The target is molybdenum cofactor biosynthesis protein MoaE, from Chloroflexota.

Target sequence: MVETRREDFCVDEIIKKMKSPKSGALSIYLGTVREFPEGVGLEFEESSRAAQILGEIRERAIDRFEVEDVAIIHRVGFLGISENIVLVAVSAAHRESAFSACKSIIDDIKDLHKSWGREVWKQKST

Starting minibinder sequence: GLRWREVVRVRVGDATITIYVARLGGNYILIVPIESRSPFAFDYDYIYIILNDDDDDDDDEDVEREATRDVLEFAVSLVLSDAQ

Co-folded model of the target and the binder:
């Protein structure tokens, strides 16, 4: 599953969807907006290209690693400090595969963030 | 609810990796907060690892120790990739 959406997501709901008695490991990465000097948040415009790239990232991870399922949920719009940005979930029979796939996906998403998303800064008050 | 036990706290560059472990039914659950001082990172704030305790005859202390080591290596690799 790959999704972009404005609405927040709940980590617990994703865990429930992806837990399997057949899986040895479920690895979940949650990225949030950190505080940064003079910043108020991040903005990710809706982008069909970004959604397509997220889909390609998922398909490459499934092709390259021994995993059972991959979910990527990425938010769009304005995200304030501490709000969720992205969730990556990988289920696999073995934790090493889950970790390797998860890291590969995270690295690829960070590459996408070089051209998608921007920092939003405080306006100077008069 | 879950009873969390801190089992690792290490500093890697400007990041602090902490690993908490809890047991819930047949699962080990590890939460890995990664606290970084980087001002412009989108971030690895939390990693949730859920491991089934499904090995029929393994030693529980050895399983937790090996899983914690593997999780730490994973978290360190994320921090080091980000430092580039």
């Amino acid at each position: 599953m790959v999704e972009t959406r404005r609405e927040d997501f709940c980590v617990d709901e994703i865990i429930k969807k992806m837990k399997s008695p057949k899986s040895g490991a479920l690895s979940i990465y949650l990225g949030t907006v950190r505080e940064f000097p003079e910043g108020v948040g991040l903005e990710f415009e809706e982008s069909s290209r970004a959604a397509q790239i997220l889909g390609e990232i998922r398909e490459r991870a499934i092709d390259r690693f021994e995993v059972e399922d991959v979910a990527i949920i990425h938010r769009v719009g304005f995200l304030g400090i501490s709000e969720n940005i992205v969730l990556v979930a990988v289920s696999a029979a073995h934790r090493e595969s889950a970790f390797s796939a998860c890291k590969s996906i995270i690295d690829d998403i960070k590459d996408l963030h070089k051209s998608w998303g921007r920092e939003v800064w405080k306006q100077k008050s008069t | 609810g879950l009873r969390w036990r801190e089992v690792v706290r290490v500093r890697v560059g400007d990041a602090t990796i902490t690993i908490y472990v809890a047991r819930l039914g047949g699962n080990y659950i590890l939460i890995v907060p990664i606290e970084s001082r980087s001002p412009f990172a989108f971030d690895y704030d939390y990693i949730y690892i859920i491991l089934n305790d499904d090995d029929d005859d393994d030693d529980d202390e050895d399983v937790e120790r090996e899983a914690t080591r593997d999780v730490l290596e994973f978290a360190v690799s994320l921090v080091l990739s980000d430092a580039q």

Every structure and every verdict on binding here is a computed prediction, not a measurement.

The first candidate, Phe40Arg/Tyr46Trp in the binder, ranks about level with the starting design. Loop position 40 only brushes the target with either side chain. On the binder's fourth strand, Trp46 keeps the tyrosine's backbone hydrogen bond to target Leu30 and adds packing against that residue, with no evident benefit. The starting design remains the current lead.

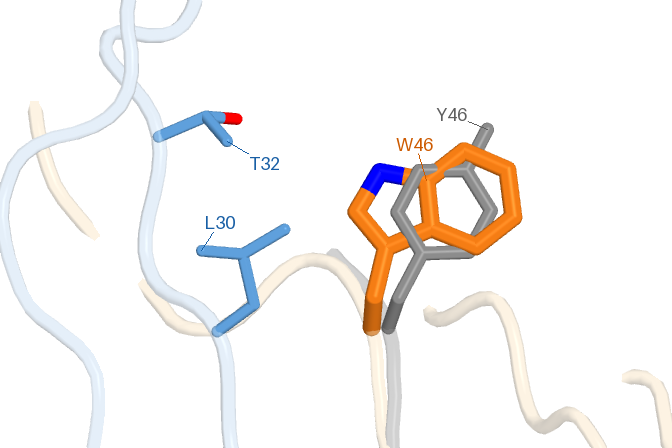
Tyr46Trp beside target Leu30 and Thr32, with the old side chain in gray, the new one in orange and target residues in blue. Dashes in these pictures mark polar contacts in a single prediction; the text follows the consensus of the predictions, so the two can differ.

Ile34Asn/Tyr44Val ranks worse than the current lead. On the third strand, Asn34 gains a hydrogen bond to target Arg34, where isoleucine has no steady contact. On the fourth, Val44 still meets target Tyr29 but no longer reaches Ile106. Binder Phe42 also changes partners, and binder Ser81 loses its hydrogen bond to target Lys103. The cost may lie in this wider rearrangement, and it cannot be assigned to either change.

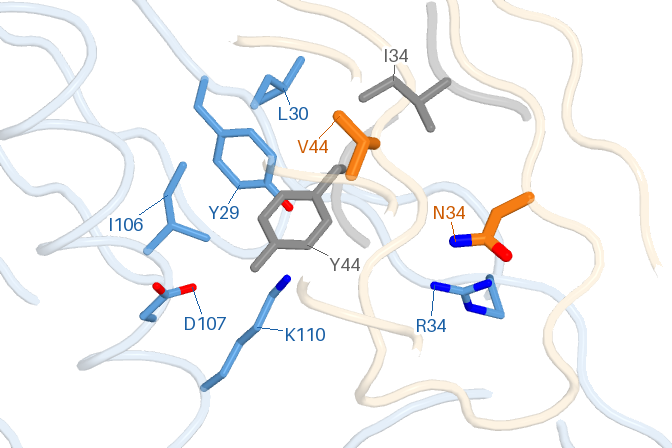
Tyr44Val and Ile34Asn, with target Tyr29, Arg34, Ile106 and Lys110.

With Asp70Ser/Leu78Met, both in the binder's helix, the design scores far below the current lead. Asp70 forms a salt bridge with target Arg95, whereas the short, neutral serine hardly reaches it. Met78 lies against target Lys103 and Ile106 just as leucine does, though neighboring binder Ser77 loses its contact with Lys103. Leaving position 70 without a charge pair is a plausible cause, but the changes are not tested separately.

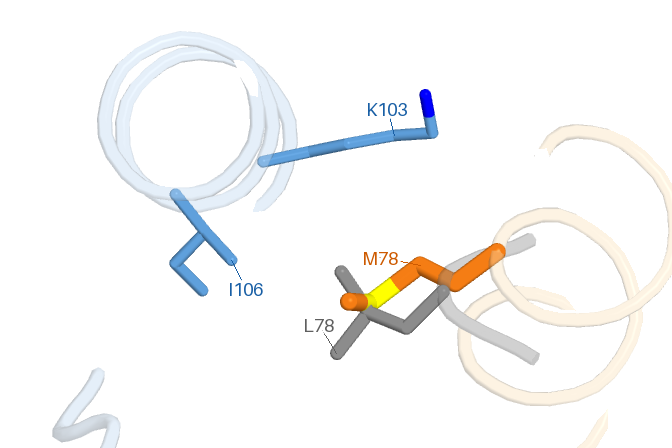
Leu78Met next to target Lys103 and Ile106.

Tyr48Lys/Phe74Ile ranks far worse, and the prediction cannot place this binder reliably. In the current lead, strand residue Tyr48 covers target Ile28 and Leu30, while helix residue Phe74 rests against target Phe99, Cys102 and Lys103. Replacing one ring with a charged chain and the other with a smaller, branched one probably undermines two largely nonpolar patches at once, although there are no trustworthy new contacts to confirm it.

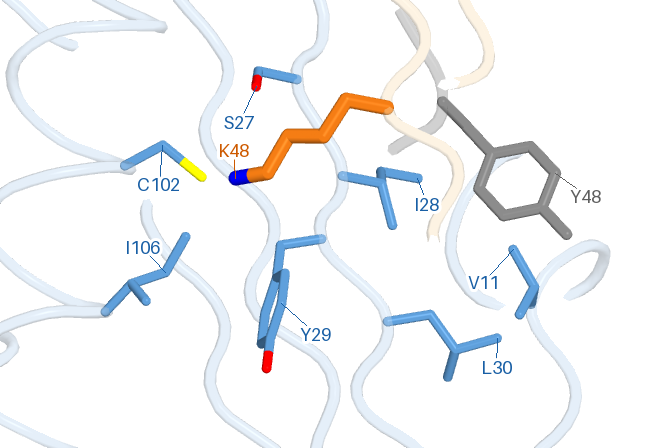
Tyr48Lys laid onto the earlier design's pose, with target Val11, Ile28, Tyr29 and Leu30.

The next candidate, Ile50Met/Ser77Gln, scores below the current lead. Binder Ile50 sits against target Ile15 and Leu26 and pairs its backbone with Leu26. Met50 does neither, only grazing target Gly24 and Ala25, and binder Tyr48 slips off target Leu30. Gln77 keeps the serine's contact with target Lys103. Beta-branched side chains favor strands, so isoleucine may hold this stretch in place better than flexible methionine.

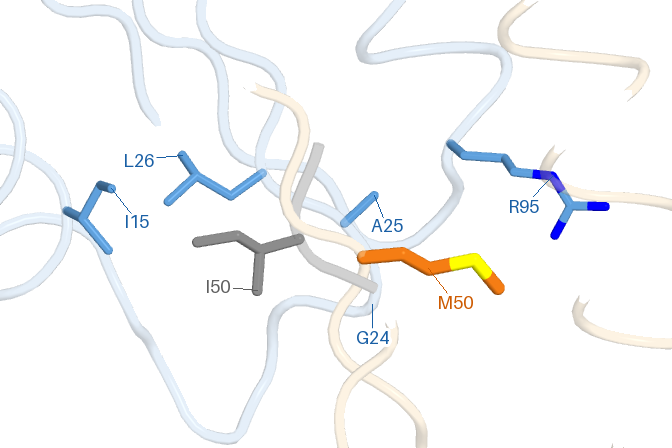
Ile50Met among target Ile15, Gly24, Ala25 and Leu26.

Tyr44Asp/Ile47Leu ranks better and becomes the current lead. Both changes lie on the fourth strand. Asp44 gives up the tyrosine's packing against target Tyr29 and Ile106, instead pairing its backbone with target Thr32 and lying against Arg34, whose positive charge should suit it. Leu47 meets target Tyr29, where isoleucine only skims Ile28.

Nearby, the backbones of binder Ala41 and Phe42 gain hydrogen bonds to target Arg34, while binder Ser36 loses its own. The pair appears to extend the strand pairing while keeping Tyr29 covered from another position. Neither change can be credited alone, and both are carried forward.

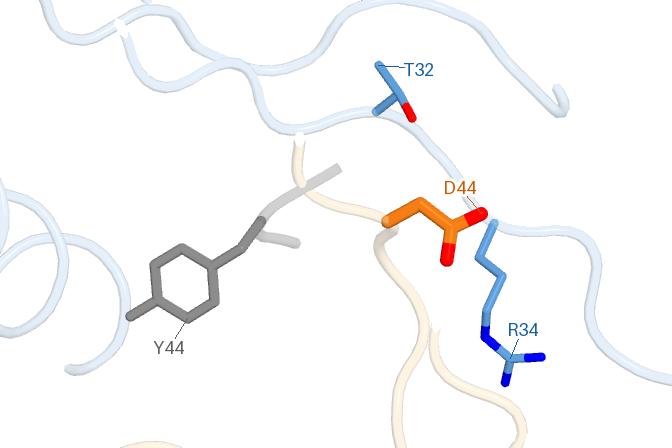
Tyr44Asp with target Thr32 and Arg34, the old binder laid onto the new pose.

Phe42Arg/Asp44Asn leaves the ranking essentially unchanged. In the loop before the fourth strand, Arg42 keeps the backbone bond to target Arg34, trades contact with target Phe36 for target Leu42, and adds a salt bridge to Glu119. Asn44 reproduces the aspartate's contacts with target Thr32 and Arg34, suggesting that backbone pairing matters more than charge at this position. Neither change is kept.

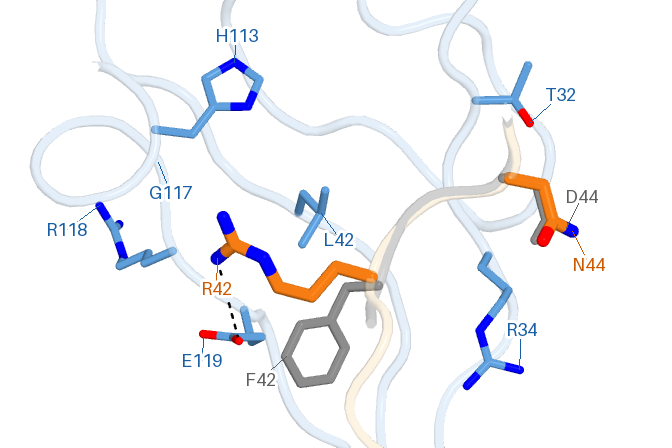
Phe42Arg and Asp44Asn, with target Thr32, Arg34, Leu42 and Glu119.

Asp44Asn/Ile50Ser scores far below the current lead. Ser50 retains the backbone bond to target Leu26, but its small polar side chain leaves Ile15 and Leu26 without the isoleucine's packing. At the strand's other end, Asn44 loses its backbone pairing with target Thr32, and the binder's loop loses hydrogen bonds to target Arg34. Since Asp44Asn is tolerated in the previous candidate, the loss of nonpolar bulk at position 50 is the likelier cause.

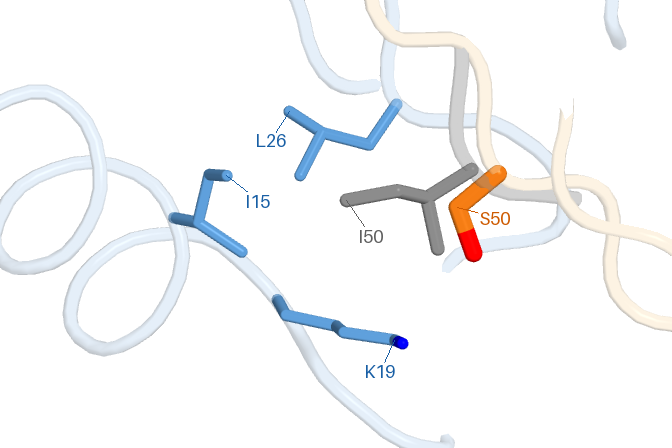
Ile50Ser near target Ile15, Lys19 and Leu26.

For Asn52Asp/Phe74Leu, the ranking is worse. At the end of the strand, Asp52 keeps the asparagine's backbone bond and packing with target Gly24. In the helix, Leu74 still touches target Phe99 and Lys103 but misses Cys102. Leucine may fill this site less completely than a phenyl ring, though an effect of the new charge at position 52 cannot be excluded.

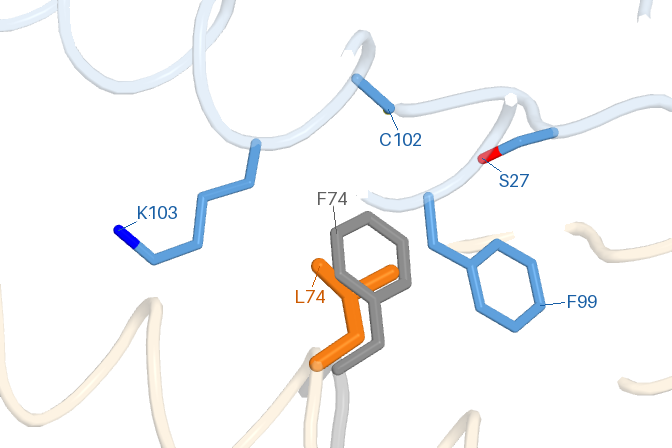
Phe74Leu with target Ser27, Phe99, Cys102 and Lys103.

Leu51Tyr/Ser81Ala ranks far worse than the current lead. Strand residue Leu51 fits against target Ala25 and Arg95; the bulkier tyrosine gains a hydrogen bond to Arg95 but leaves Ala25. In the helix, Ala81 lacks the hydroxyl that bonds to target Lys103. Binder Ala41 and Phe42 also lose their backbone bonds to target Arg34, although binder Phe40 gains one. A poorer fit at 51, the missing polar contact at 81, or both could be responsible.

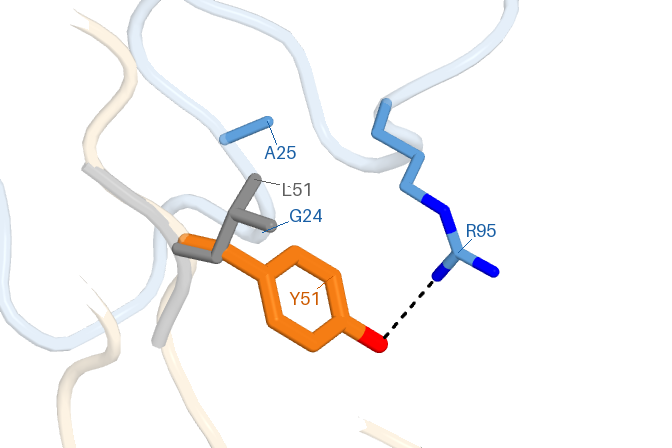
Leu51Tyr beside target Gly24, Ala25 and Arg95.

The candidate carrying Asp44Asn/Val71His scores far below the current lead. Helix residue Val71 rests on target Phe99, whereas histidine leaves that ring and bonds to target Arg95. The binder shifts as a whole, and its Tyr46 loses packing against target Leu30 and Thr32. Asn44 still pairs with Thr32 and is tolerated alongside Phe42Arg, so suspicion falls on the larger, more polar side chain at position 71.

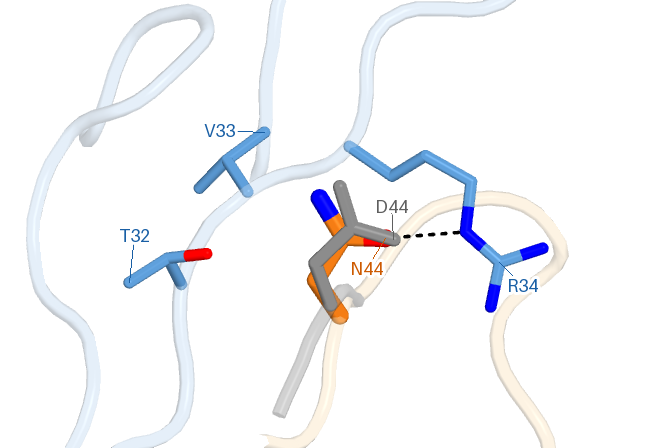
Asp44Asn alongside target Thr32, Val33 and Arg34.

Asn27Trp/Asp45Trp ranks worse. On the third strand, Trp27 gains contact with target Lys19 and Ser20, an area asparagine scarcely reaches. On the fourth, Trp45 lies against target Tyr29 and Lys110 but forfeits the aspartate's hydrogen bond to the former and salt bridge to the latter. The added surface apparently does not make up for those matched polar interactions.

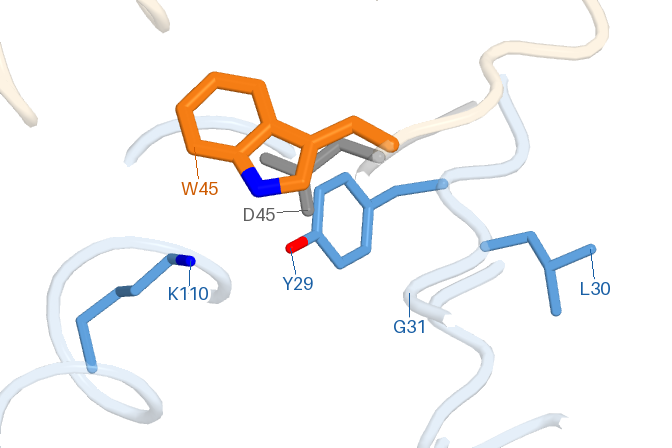
Asp45Trp with target Tyr29, Leu30, Gly31 and Lys110.

Phe42Arg/Leu78Ile scores about the same as the current lead and is not adopted. Arg42 again preserves the backbone bond to target Arg34 and meets target Leu42, this time bonding to the backbone of target His113 instead of pairing with Glu119. Ile78 keeps the leucine's contact with target Ile106 but loses Lys103. Either both changes are tolerated or their effects cancel.

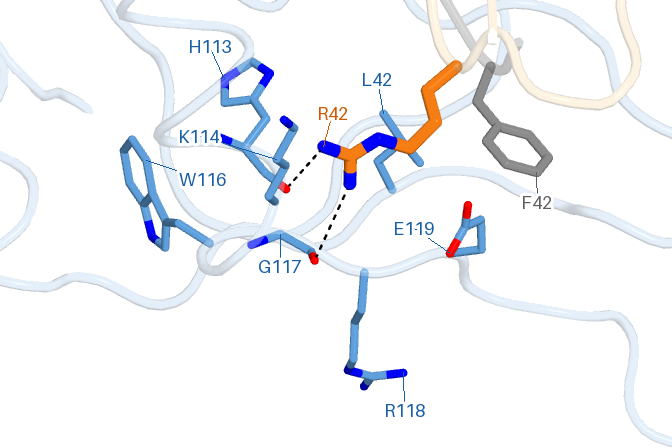
Phe42Arg among target Leu42, His113 and Glu119.

Phe42Arg/Asp43Phe scores above the current lead and replaces it, with both changes retained. Arg42 keeps its backbone bond to target Arg34 and forms the salt bridge with Glu119. At the start of the fourth strand, Phe43 exchanges the aspartate's salt bridge with target Lys110 for packing against target Leu42, Ile85 and His113, a largely nonpolar patch suited to a ring. Binder Ser36 also regains its bond to Arg34. Phe42Arg brings no gain in two other pairings, which hints that the new ring matters, but Asp43Phe is never tested alone and may depend on its neighbor.

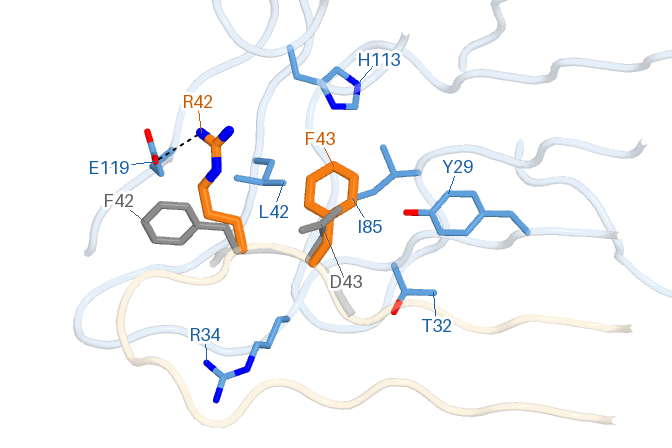
Phe42Arg and Asp43Phe, with target Arg34, Leu42, Ile85, His113 and Glu119.

Ile49Pro/Ser81Val ranks far worse, with no dependable placement on the target. In the current lead, Ile49 lies within the paired strand against target Ser27 and Phe99, and Ser81 bonds to target Lys103. Proline lacks a backbone amide hydrogen and tends to distort strands, while valine has no hydroxyl. A disrupted strand is a reasonable explanation, but it rests on general chemistry alone.

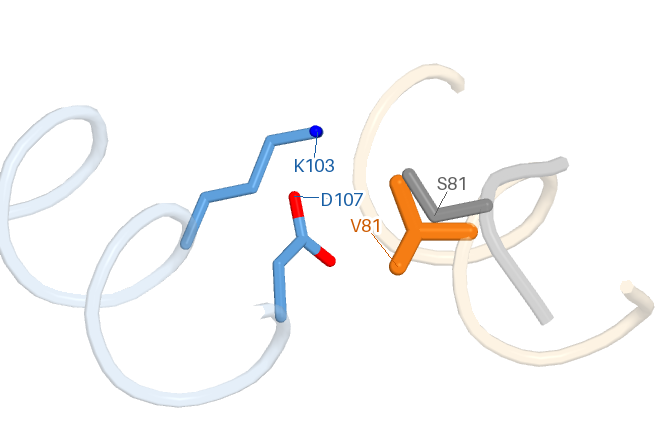
Ser81Val laid onto the earlier design's pose, near target Lys103 and Asp107.

Tyr48Phe/Asp70Arg ranks on a par with the current lead, which stays in place. Phe48 keeps the tyrosine's packing against target Val11, Ile28 and Leu30, along with its backbone bond, so the hydroxyl seems dispensable. Arg70 still touches target Arg95 but makes its salt bridge with Glu96. These adjacent, opposite charges on the target may explain why a charge reversal is tolerated when the candidate with Ser70 fares so poorly.

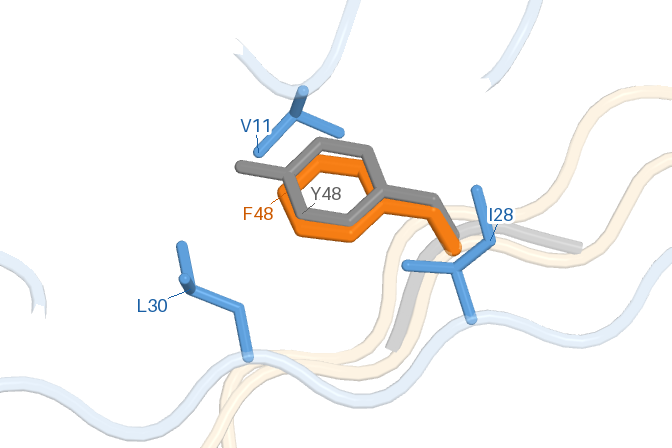
Tyr48Phe against target Val11, Ile28 and Leu30.

The best design overall carries Phe42Arg/Asp43Phe/Tyr44Asp/Ile47Leu. It ranks far better than the starting design, and its interface is predicted with confidence.

Final sequence: GLRWREVVRVRVGDATITIYVARLGGNYILIVPIESRSPFARFDDYLYIILNDDDDDDDDEDVEREATRDVLEFAVSLVLSDAQ

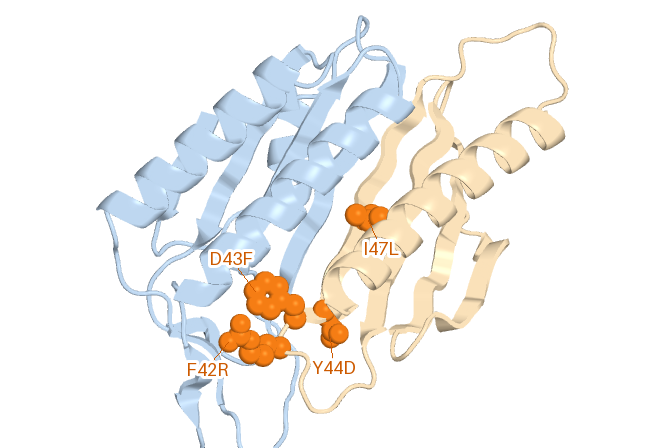
The whole final complex, with the target in pale blue, the binder in pale orange and side chains that differ from the start as orange spheres.

Against this target, the predictions favor a long strand and adjoining loop, with binder positions 42, 44, 46, 48, 50 and 52 pairing backbone to backbone with target Arg34, Thr32, Leu30, Ile28, Leu26 and Gly24. Along it they favor nonpolar side chains: phenylalanine at 43 for the patch around target Ile85, leucine at 47 for target Tyr29, an aromatic ring at 48, isoleucines at 49 and 50, and leucine at 51. Aspartate or asparagine suits position 44, and aspartate at 45 matches target Tyr29 and Lys110. Arginine at 42 can reach target Glu119, but accompanies a gain only alongside Phe43.

On the binder's helix, the predictions favor compact Val71 and aromatic Phe74 against target Phe99, with leucine or isoleucine at 78 against target Ile106. Around that core, they favor a charged residue at 70, while binder Ser81 and Asp82 supply polar partners for target Lys103 and Lys110.

Because every candidate pairs two changes, these preferences for single positions remain inferences. The predictions argue against proline in the paired strand, polar or charged side chains at 48, 50 and 71, a smaller residue at 74, and added bulk that displaces a well-matched contact, as at 45 and 51.